The starting design was an antibody Fv, with heavy (HC) and light (LC) chain variable domains, set against a bacterial DNA-binding protein. Numbering is sequential along each chain rather than by an antibody scheme. All structures and changes in binding were predicted computationally, and none was confirmed by measurement.

Target sequence: MNNLPTQYLTKKQAIEKYPFLSENMLKNLLFKNIGFFRDKVVKKIGRRIILDEVALLLFLSESNKKERMNGTS

Starting design: VH: QVQLQESGPGLVKPSETLSLTCAVSGYSISSGPYWGWIRQPPGKGLEWIGSIYLRVVTVYNPSLKSRVTISVDTSKNQFSLKLSSVTAADTAVYYCAGQTRPKQPFNNWGQGTLVTVSS VL: QSVLTQPPSVSAAPGQKVTISCSGSSSDLEFAPFSWYQQLPGTAPKLLIYDNNKRPSGIPDRFSGSKSGTSATLGITGLQTGDEADYYCGTYGINPELVFGGGTKLEIK

Modelled complex:
């Protein structure tokens, strides 16, 4: 049984921590809600965007990436 | 000072499992966002094998995915590679690597270890 | 899976400038951050450029990087004989799968 850490990141913290993220990539994911990114990954406290770190990694690592990229409809 | 060092058998027989361990010193493996394995066949380019994020989320090169397992042992401050069903095409220098500074992908590498697959 | 294409080799004299291209064909790379690695003969790769155009501490400013669309370029000015090495670009697509280019051998003549 895996002990997954629970951690929340701001947008800046996520971009700083993970080399596969850029500011523009994250803006695009958030703005267009690609693959329901906001629903799956985003925790919102007031006006702040807070990201669930494990959810972010799992979202990006899913085998059906093409569908996820085009999933906002 | 952060150091990564690969260890394991330098000779593996065809069809067997290649098994390597990377020991991390001067840095807690839990402090890095991810750790990975990269290989380089003699005279050829770099090929990423896979990475493990937060000690539990693995991502593998699709061409190797069916044969690869990467795992972490936090109590030993080590992470490992297993590559099953090897052939001569798996002969390469194997590097472990990781990120120890923000935004700097694979800014730390081991020195590499040659693994030869031969009868 | 994305493919990154680099020229197999480039050459120049000491003191000159070279550029090394890294061409991606997938639109998935439009927002991907590129990195560059230097591999001196007989050594492990070393991170040279990250996030398209940033240098780790200790990398001299004669090394530069840029990105245009899905392609990246490494620039090296003031070439020295110690720069003779293999250079690899690397990037992540829309996921944390790393892809390396084929590598470019820089010869100093």
């Amino acid at each position: 049984m895996n002990n997954l850490p629970t951690q929340y990141l701001t947008k800046k913290q996520a971009i700083e921590k993970y080399p596969f993220l850029s500011e523009n990539m994250l803006k695009n994911l958030l703005f267009k809600n690609i693959g329901f990114f906001r629903d799956k990954v985003v925790k919102k406290i007031g006006r702040r965007i807070i990201l669930d770190e494990v959810a972010l990694l799992l979202f990006l690592s899913e085998s059906n990436k093409k569908e996820r990229m085009n999933g906002t409809s | 000072q952060v150091q990564l060092q690969e260890s394991g058998p330098g000779l593996v027989k065809p069809s067997e499992t290649l098994s390597l361990t990377c020991a991390v010193s001067g840095y807690s493996i839990s402090s890095g966002p991810y750790w990975g394995w990269i290989r380089q066949p003699p005279g050829k380019g770099l090929e990423w094998i896979g990475s493990i994020y937060l000690r539990v989320v693995t991502v593998y090169n699709p061409s190797l995915k069916s044969r690869v397992t990467i795992s972490v042992d936090t109590s030993k401050n080590q992470f490992s590679l297993k590559l099953s069903s090897v052939t001569a095409a798996d002969t390469a220098v194997y590097y472990c690597a990781g990120q120890t500074r923000p935004k700097q992908p694979f800014n730390n590498w081991g020195q590499g270890t040659l693994v030869t697959v031969s009868s | 899976q994305s493919v990154l294409t680099q020229p197999p080799s480039v050459s120049a004299a000491p003191g000159q400038k070279v550029t090394i291209s890294c061409s991606g064909s997938s639109s998935d790379l439009e927002f991907a951050p590129f990195s560059w690695y230097q591999q001196l003969p007989g050594t492990a790769p070393k991170l040279l450029i990250y996030d398209n155009n940033k240098r780790p501490s200790g990398i001299p400013d004669r090394f530069s990087g840029s990105k245009s669309g899905t392609s990246a370029t490494l620039g090296i000015t003031g070439l020295q004989t110690g720069d003779e090495a293999d250079y690899y670009c690397g990037t992540y697509g829309i996921n944390p799968e790393l892809v390396f280019g084929g590598g470019t051998k820089l010869e100093i003549k």

The Fv sat over the target loop containing Y18, P19 and F20. HC Y34, HC P105 and LC Y92 surrounded target P19, while HC Y53 and LC P33, Y92 and P96 met target F20. HC Q99 and K103 hydrogen-bonded to the target backbone at K17 and E16, respectively. On one flank, CDR-H2 lay along the target helix carrying L57 and L58. On the other, LC F31 rested against target N24, M25 and N28.

## Candidate 1

Upon HC P105M and LC F31N/A32V, the complex was predicted to form less readily. Originally, HC P105 had covered target P19, LC F31 had lain against target N24, M25 and N28, and LC A32 had grazed target M25. The candidate could not be placed reliably on the target, so its contacts were unknown and no single substitution could be blamed. The starting design remained the working design.

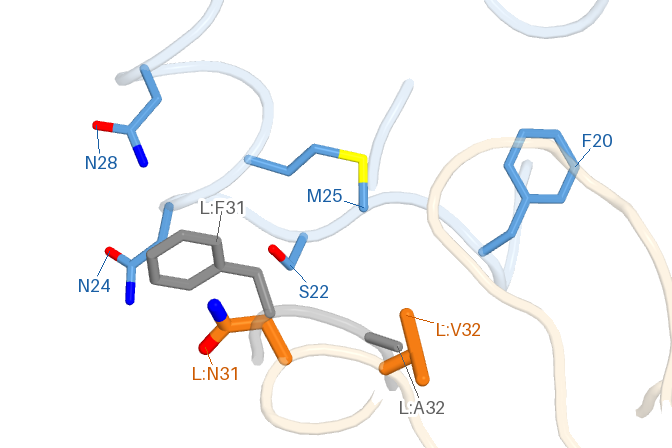
LC F31N/A32V near target F20, S22, N24, M25 and N28, with old side chains in gray, new ones in orange and target residues in blue. Throughout, dashed lines are the polar contacts of just the one model drawn; the discussion ignores those that don't recur across predictions.

## Candidate 2

HC V57I, in CDR-H2, was a predicted improvement on the working design. Valine had contacted target L58, and isoleucine reached both L57 and L58. The extra carbon probably let a similar branched, nonpolar side chain cover more of this leucine-rich helix face. The substitution was carried forward.

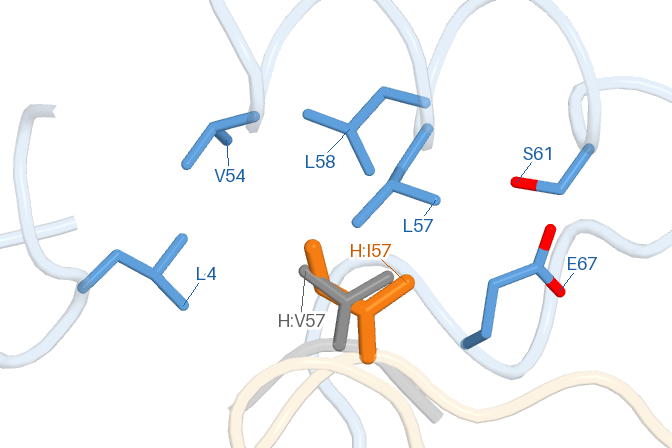
HC V57I with target V54, L57 and L58.

## Candidate 3

With HC P33E, the binder was expected to bind less tightly. This CDR-H1 proline had lain against target K17 and Y18. Glutamate kept only the K17 contact, without forming a salt bridge, and LC F31 lost its contacts with target M25 and N28. A flexible, charged side chain was probably a poor replacement for a compact ring beside the target tyrosine. Proline was retained.

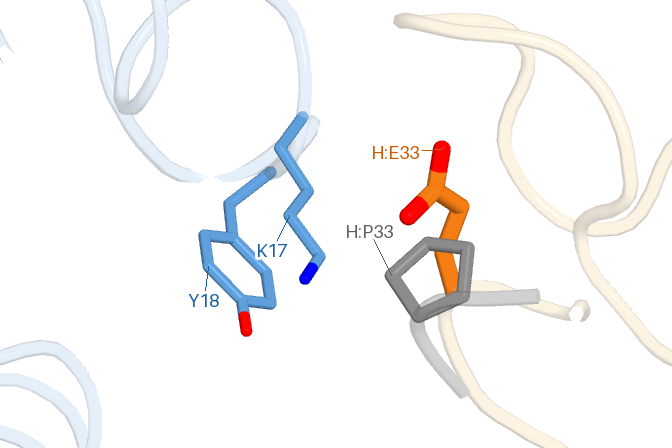
HC P33E with target K17 and Y18.

## Candidate 4

In our computational screen, LC I94L was predicted to leave binding about unchanged. This CDR-L3 isoleucine had only brushed target L60, and leucine made no lasting contact, so there seemed to be little at stake in the exchange. It was not adopted.

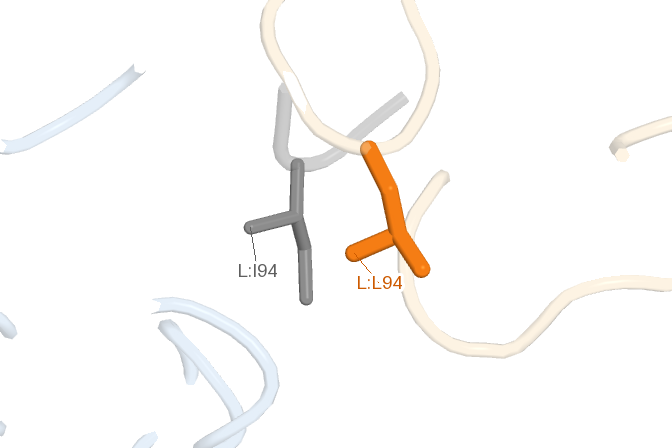
LC I94L, with the old binder laid onto the new pose and no target residue close enough to be drawn.

## Candidate 5

For binding to the target, LC P96I was predicted to be beneficial. Isoleucine met the same target residues as this CDR-L3 proline had: F20, L60 and S61. The pose shifted, however, and HC K103 gained contact with target I15 and hydrogen bonds to the target backbone at I15 and L21. Replacing proline may have let the loop settle differently while keeping a nonpolar group against F20 and L60, with part of the benefit arising on the other chain. The substitution joined the working design.

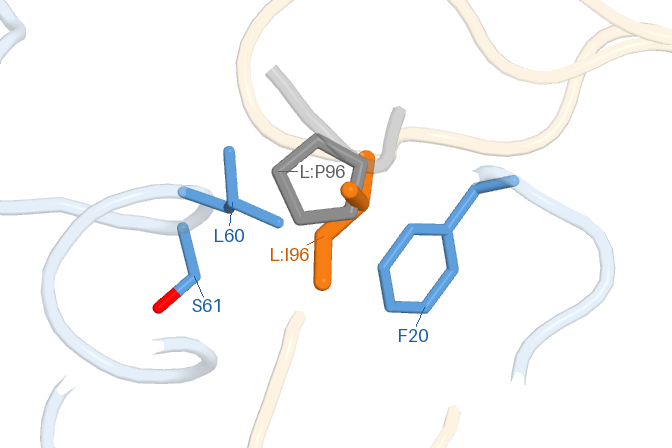
LC P96I with target F20, L60 and S61.

## Candidate 6

Upon LC F31H, the modelled complex formed about as readily as before. Histidine preserved this CDR-L1 position's backbone hydrogen bond to target S22 and its contacts with target N24 and M25. Where phenylalanine had simply leaned against target N28, histidine hydrogen-bonded to it. This partly polar patch apparently accepted either kind of interaction. The working design kept phenylalanine.

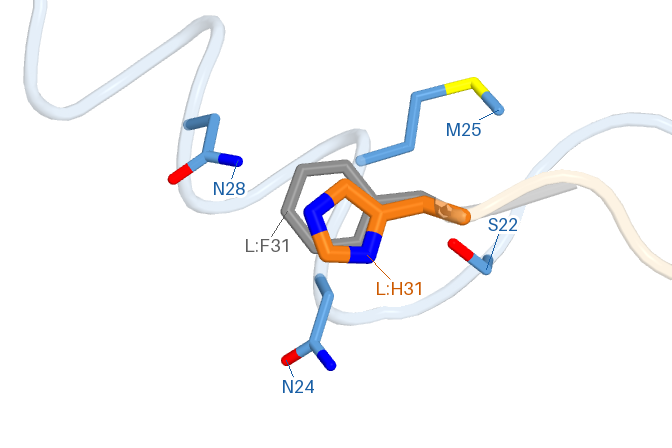
LC F31H with target S22, N24, M25 and N28.

## Candidate 7

LC I94L, now in a background containing LC I96, gave no appreciable predicted change from the working design. Here isoleucine had rested against target R68, whereas leucine again found no consistent partner. The R68 contact therefore seemed to contribute little, and the substitution was set aside.

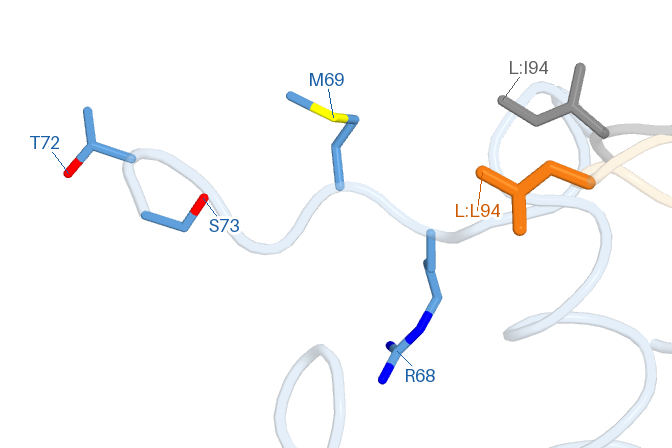
LC I94L near target R68 and M69.

## Candidate 8

With LC F31D/I94L/N95W, the binder was expected to bind more tightly. In CDR-L3, LC N95 had contacted only target S61. Tryptophan spread across target M25, L29, I34, F59, L60, K65 and M69, a largely nonpolar surface suited to a broad ring. LC L94 met target K66 and M69 in place of R68. LC D31 kept the contacts with target S22, N24 and M25 and, like histidine earlier, hydrogen-bonded to N28. Elsewhere, LC P33 gained target S22, while HC K103 lost its side-chain packing with target I15 and LC I96 lost target S61.

Tryptophan was a plausible contributor, but the substitutions arrived together and their effects could not be separated. All three were carried forward.

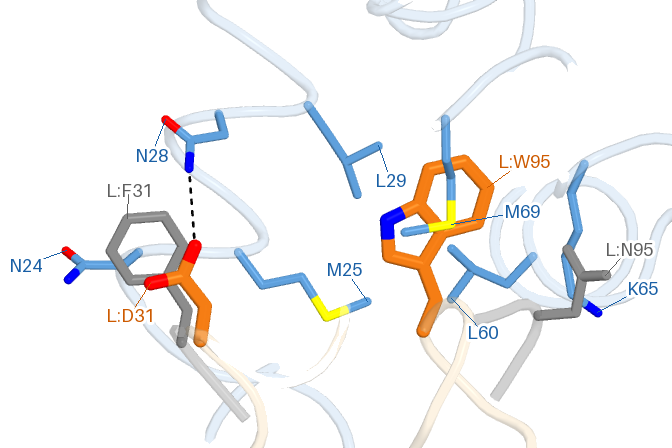
LC N95W and F31D with target N24, M25, N28, L29, L60, K65 and M69, with the old binder laid onto the new pose.

## Candidate 9

In our computational screen, HC L54V/P102G with LC W95I was predicted to weaken binding greatly. Shortening HC L54 removed its contacts with target E53 and L57. HC P102 had only skimmed target E16 and K17, and glycine, which probably loosened CDR-H3, skimmed E16 alone. LC I95 touched target F20, M25 and L60 and made a backbone hydrogen bond to N64, but covered much less than tryptophan.

The pose also moved. HC R55 and V56 picked up contacts, but HC I57 lost target V54, and HC K103 lost target P19 and its bond to the Y18 backbone. Reduced nonpolar coverage on both chains may have contributed to the decline. The working design was unchanged.

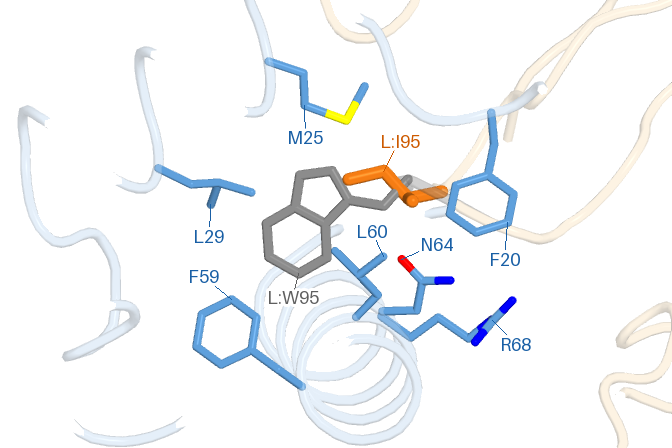
LC W95I with target F20, M25, L60 and N64.

## Candidate 10

For binding, HC P105N with LC Y92G/L94Q was predicted to be detrimental. HC N105 still contacted target P19, but glycine at LC 92 gave up the tyrosine's hold on target P19 and F20. LC Q94 traded contacts with target K66 and M69 for glancing ones with S63, N64, E67 and R68. HC Q99 also lost target P19, and LC W95 lost target I34 and F59. Removing an aromatic ring from the center of the interface was a likely cost, though it was not tested alone. None of these substitutions was kept.

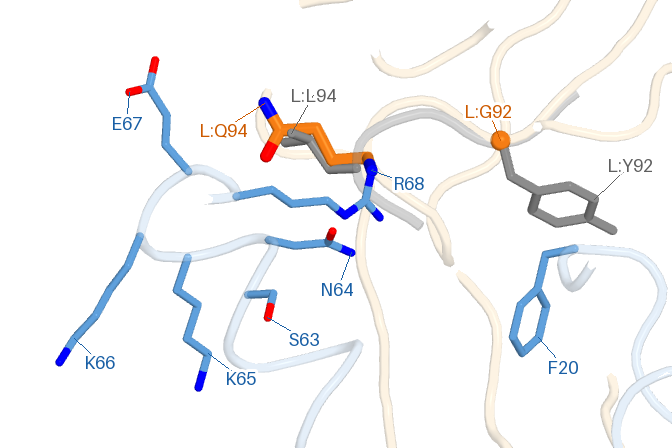
LC L94Q and Y92G with target F20, S63, N64, K66, E67 and R68.

## Candidate 11

Upon HC Y34E, the complex was predicted to form about as readily. The CDR-H1 tyrosine had sat against target P19, which glutamate hardly reached. The ring appeared dispensable, perhaps because other binder residues also enclosed P19. Tyrosine stayed in the working design.

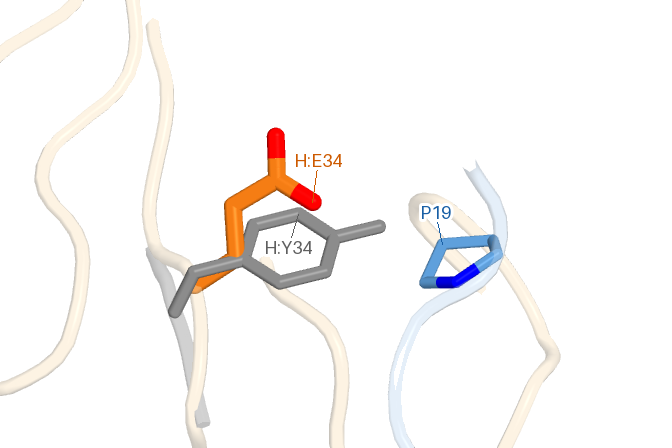
HC Y34E with target P19.

## Candidate 12

HC P33Y/L54H with LC W95L was a large predicted regression from the working design. HC Y33 contacted target K17 instead of Y18. HC H54 left target E53 and L57, touching L4 and hydrogen-bonding to Y18 instead. LC L95 reached only target L60 and S63. LC D31 gained a hydrogen bond to target N24 but lost M25, while HC I57 lost target V54 and LC P33 lost target F20. The new polar bonds apparently did not make up for the lost nonpolar contacts, although the damage could not be assigned to one site. The candidate was dropped.

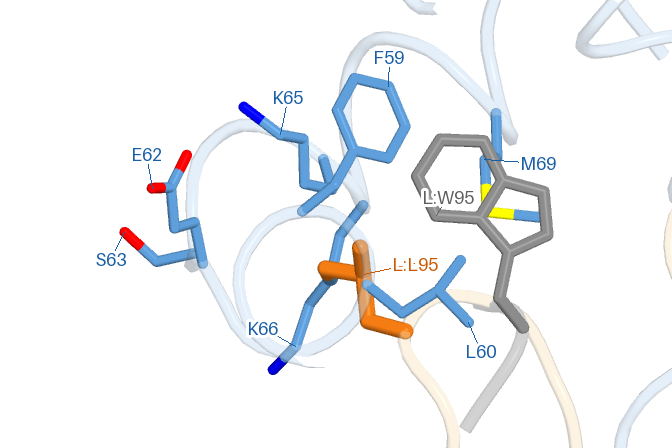
LC W95L with target F59, L60, S63, K65 and M69, with the old binder laid onto the new pose.

## Candidate 13

With LC G93N, the binder was expected to bind about as tightly. Neither glycine nor asparagine engaged the target consistently, suggesting that this CDR-L3 position had room for a small polar side chain but nothing for it to grip. Glycine was retained.

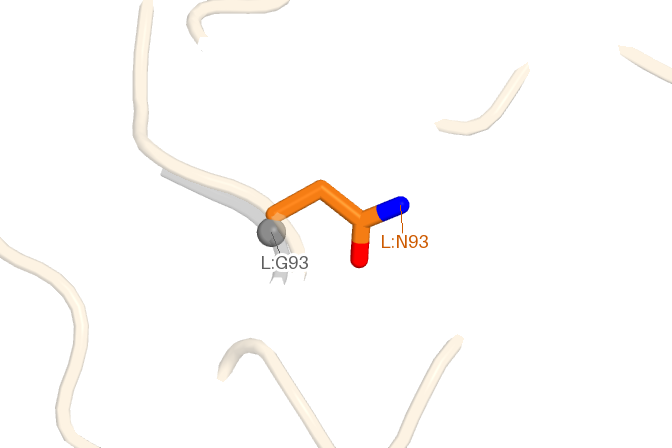
LC G93N, with no target residue close enough to be drawn.

## Candidate 14

In our computational screen, HC Y34R was predicted to weaken binding. Arginine kept only a marginal contact with target P19, and LC P33 lost target S22. Glutamate had given up the tyrosine's P19 packing without penalty, so that loss alone did not explain the result. Arginine's length or positive charge may have been unwelcome here. The substitution was not adopted.

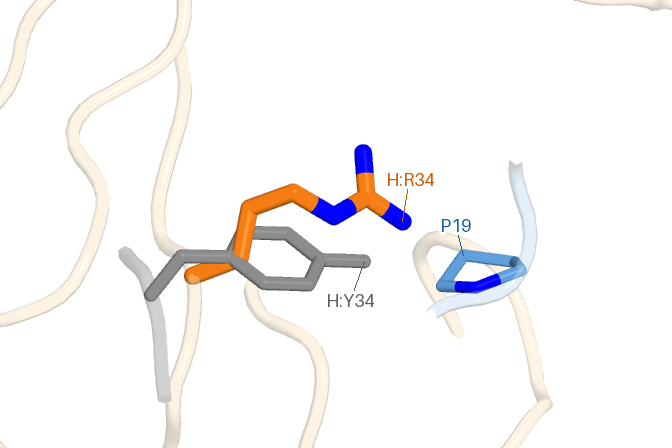
HC Y34R with target P19.

## Candidate 15

For binding, HC Y34I with LC E30V/W95N was predicted to be roughly neutral. HC I34 contacted target Y18 as well as P19, while LC 30 stayed clear of the target before and after. Asparagine at LC 95 gave up the tryptophan's broad nonpolar footprint, instead touching target S61 and S63 and hydrogen-bonding to K65. LC I96 regained target S61, while HC Q99 lost target P19 and LC D31 lost its bond to target N28.

The new contacts may have offset the losses. Tryptophan was thus not indispensable in this combination, which cautioned against attributing the earlier gain or declines to LC 95 alone. The working design stayed as it was.

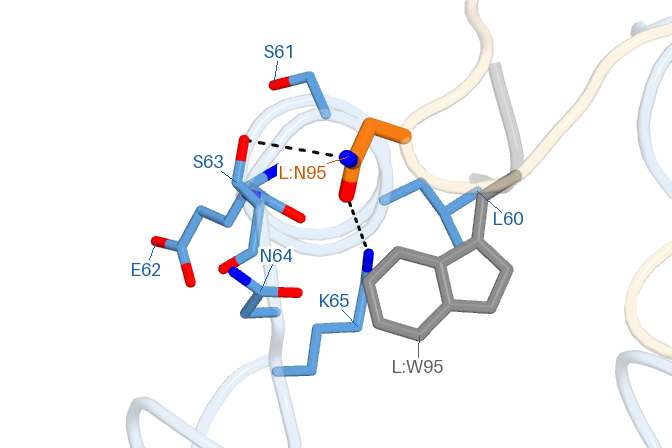
LC W95N with target L60, S61, S63 and K65, with the old binder laid onto the new pose.

## The resulting design

Candidate 8 was the best overall, carrying HC V57I and LC F31D/I94L/N95W/P96I. It was predicted to bind far better than the starting design, with a confidently modelled interface.

Final design: VH: QVQLQESGPGLVKPSETLSLTCAVSGYSISSGPYWGWIRQPPGKGLEWIGSIYLRVITVYNPSLKSRVTISVDTSKNQFSLKLSSVTAADTAVYYCAGQTRPKQPFNNWGQGTLVTVSS VL: QSVLTQPPSVSAAPGQKVTISCSGSSSDLEDAPFSWYQQLPGTAPKLLIYDNNKRPSGIPDRFSGSKSGTSATLGITGLQTGDEADYYCGTYGLWIELVFGGGTKLEIK

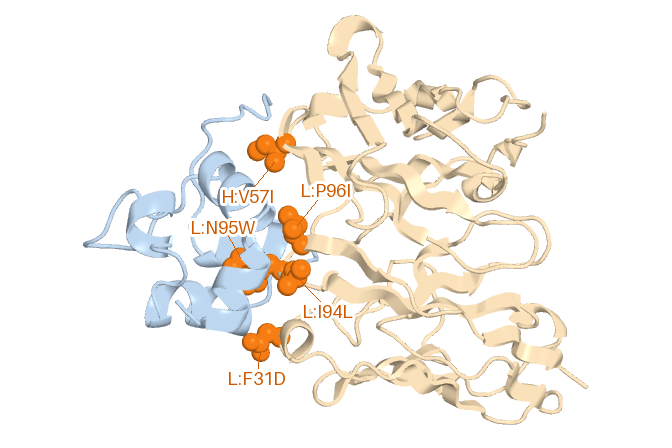
The whole final complex, with the target in pale blue, the binder in pale orange and side chains that differ from the start as orange spheres.

## What the target wanted

The predictions favored rings and nonpolar side chains around target Y18, P19 and F20, supplied by HC P33, Y53 and P105 and LC P33, Y92 and I96. Polar anchors accompanied them: HC Q99 and K103 bonded to the target backbone between I15 and L21, and LC E97 formed a salt bridge with target K65. On the target's E53–L58 helix face, the best design used sizeable aliphatic residues, HC L54 and I57. The clearest individual gains came from isoleucine at HC 57 and LC 96.

LC W95 covered the nonpolar surface around target M25, L29, F59 and L60, although asparagine did about as well alongside other substitutions. LC 31 accommodated either phenylalanine or a hydrogen-bonding partner for target N28, and LC 93 and 94 tolerated the modest single changes tried.

The predictions disfavored glutamate at HC 33 and arginine at HC 34. They also argued against combinations that stripped LC Y92, or that replaced HC L54 while shrinking LC W95 to an aliphatic residue.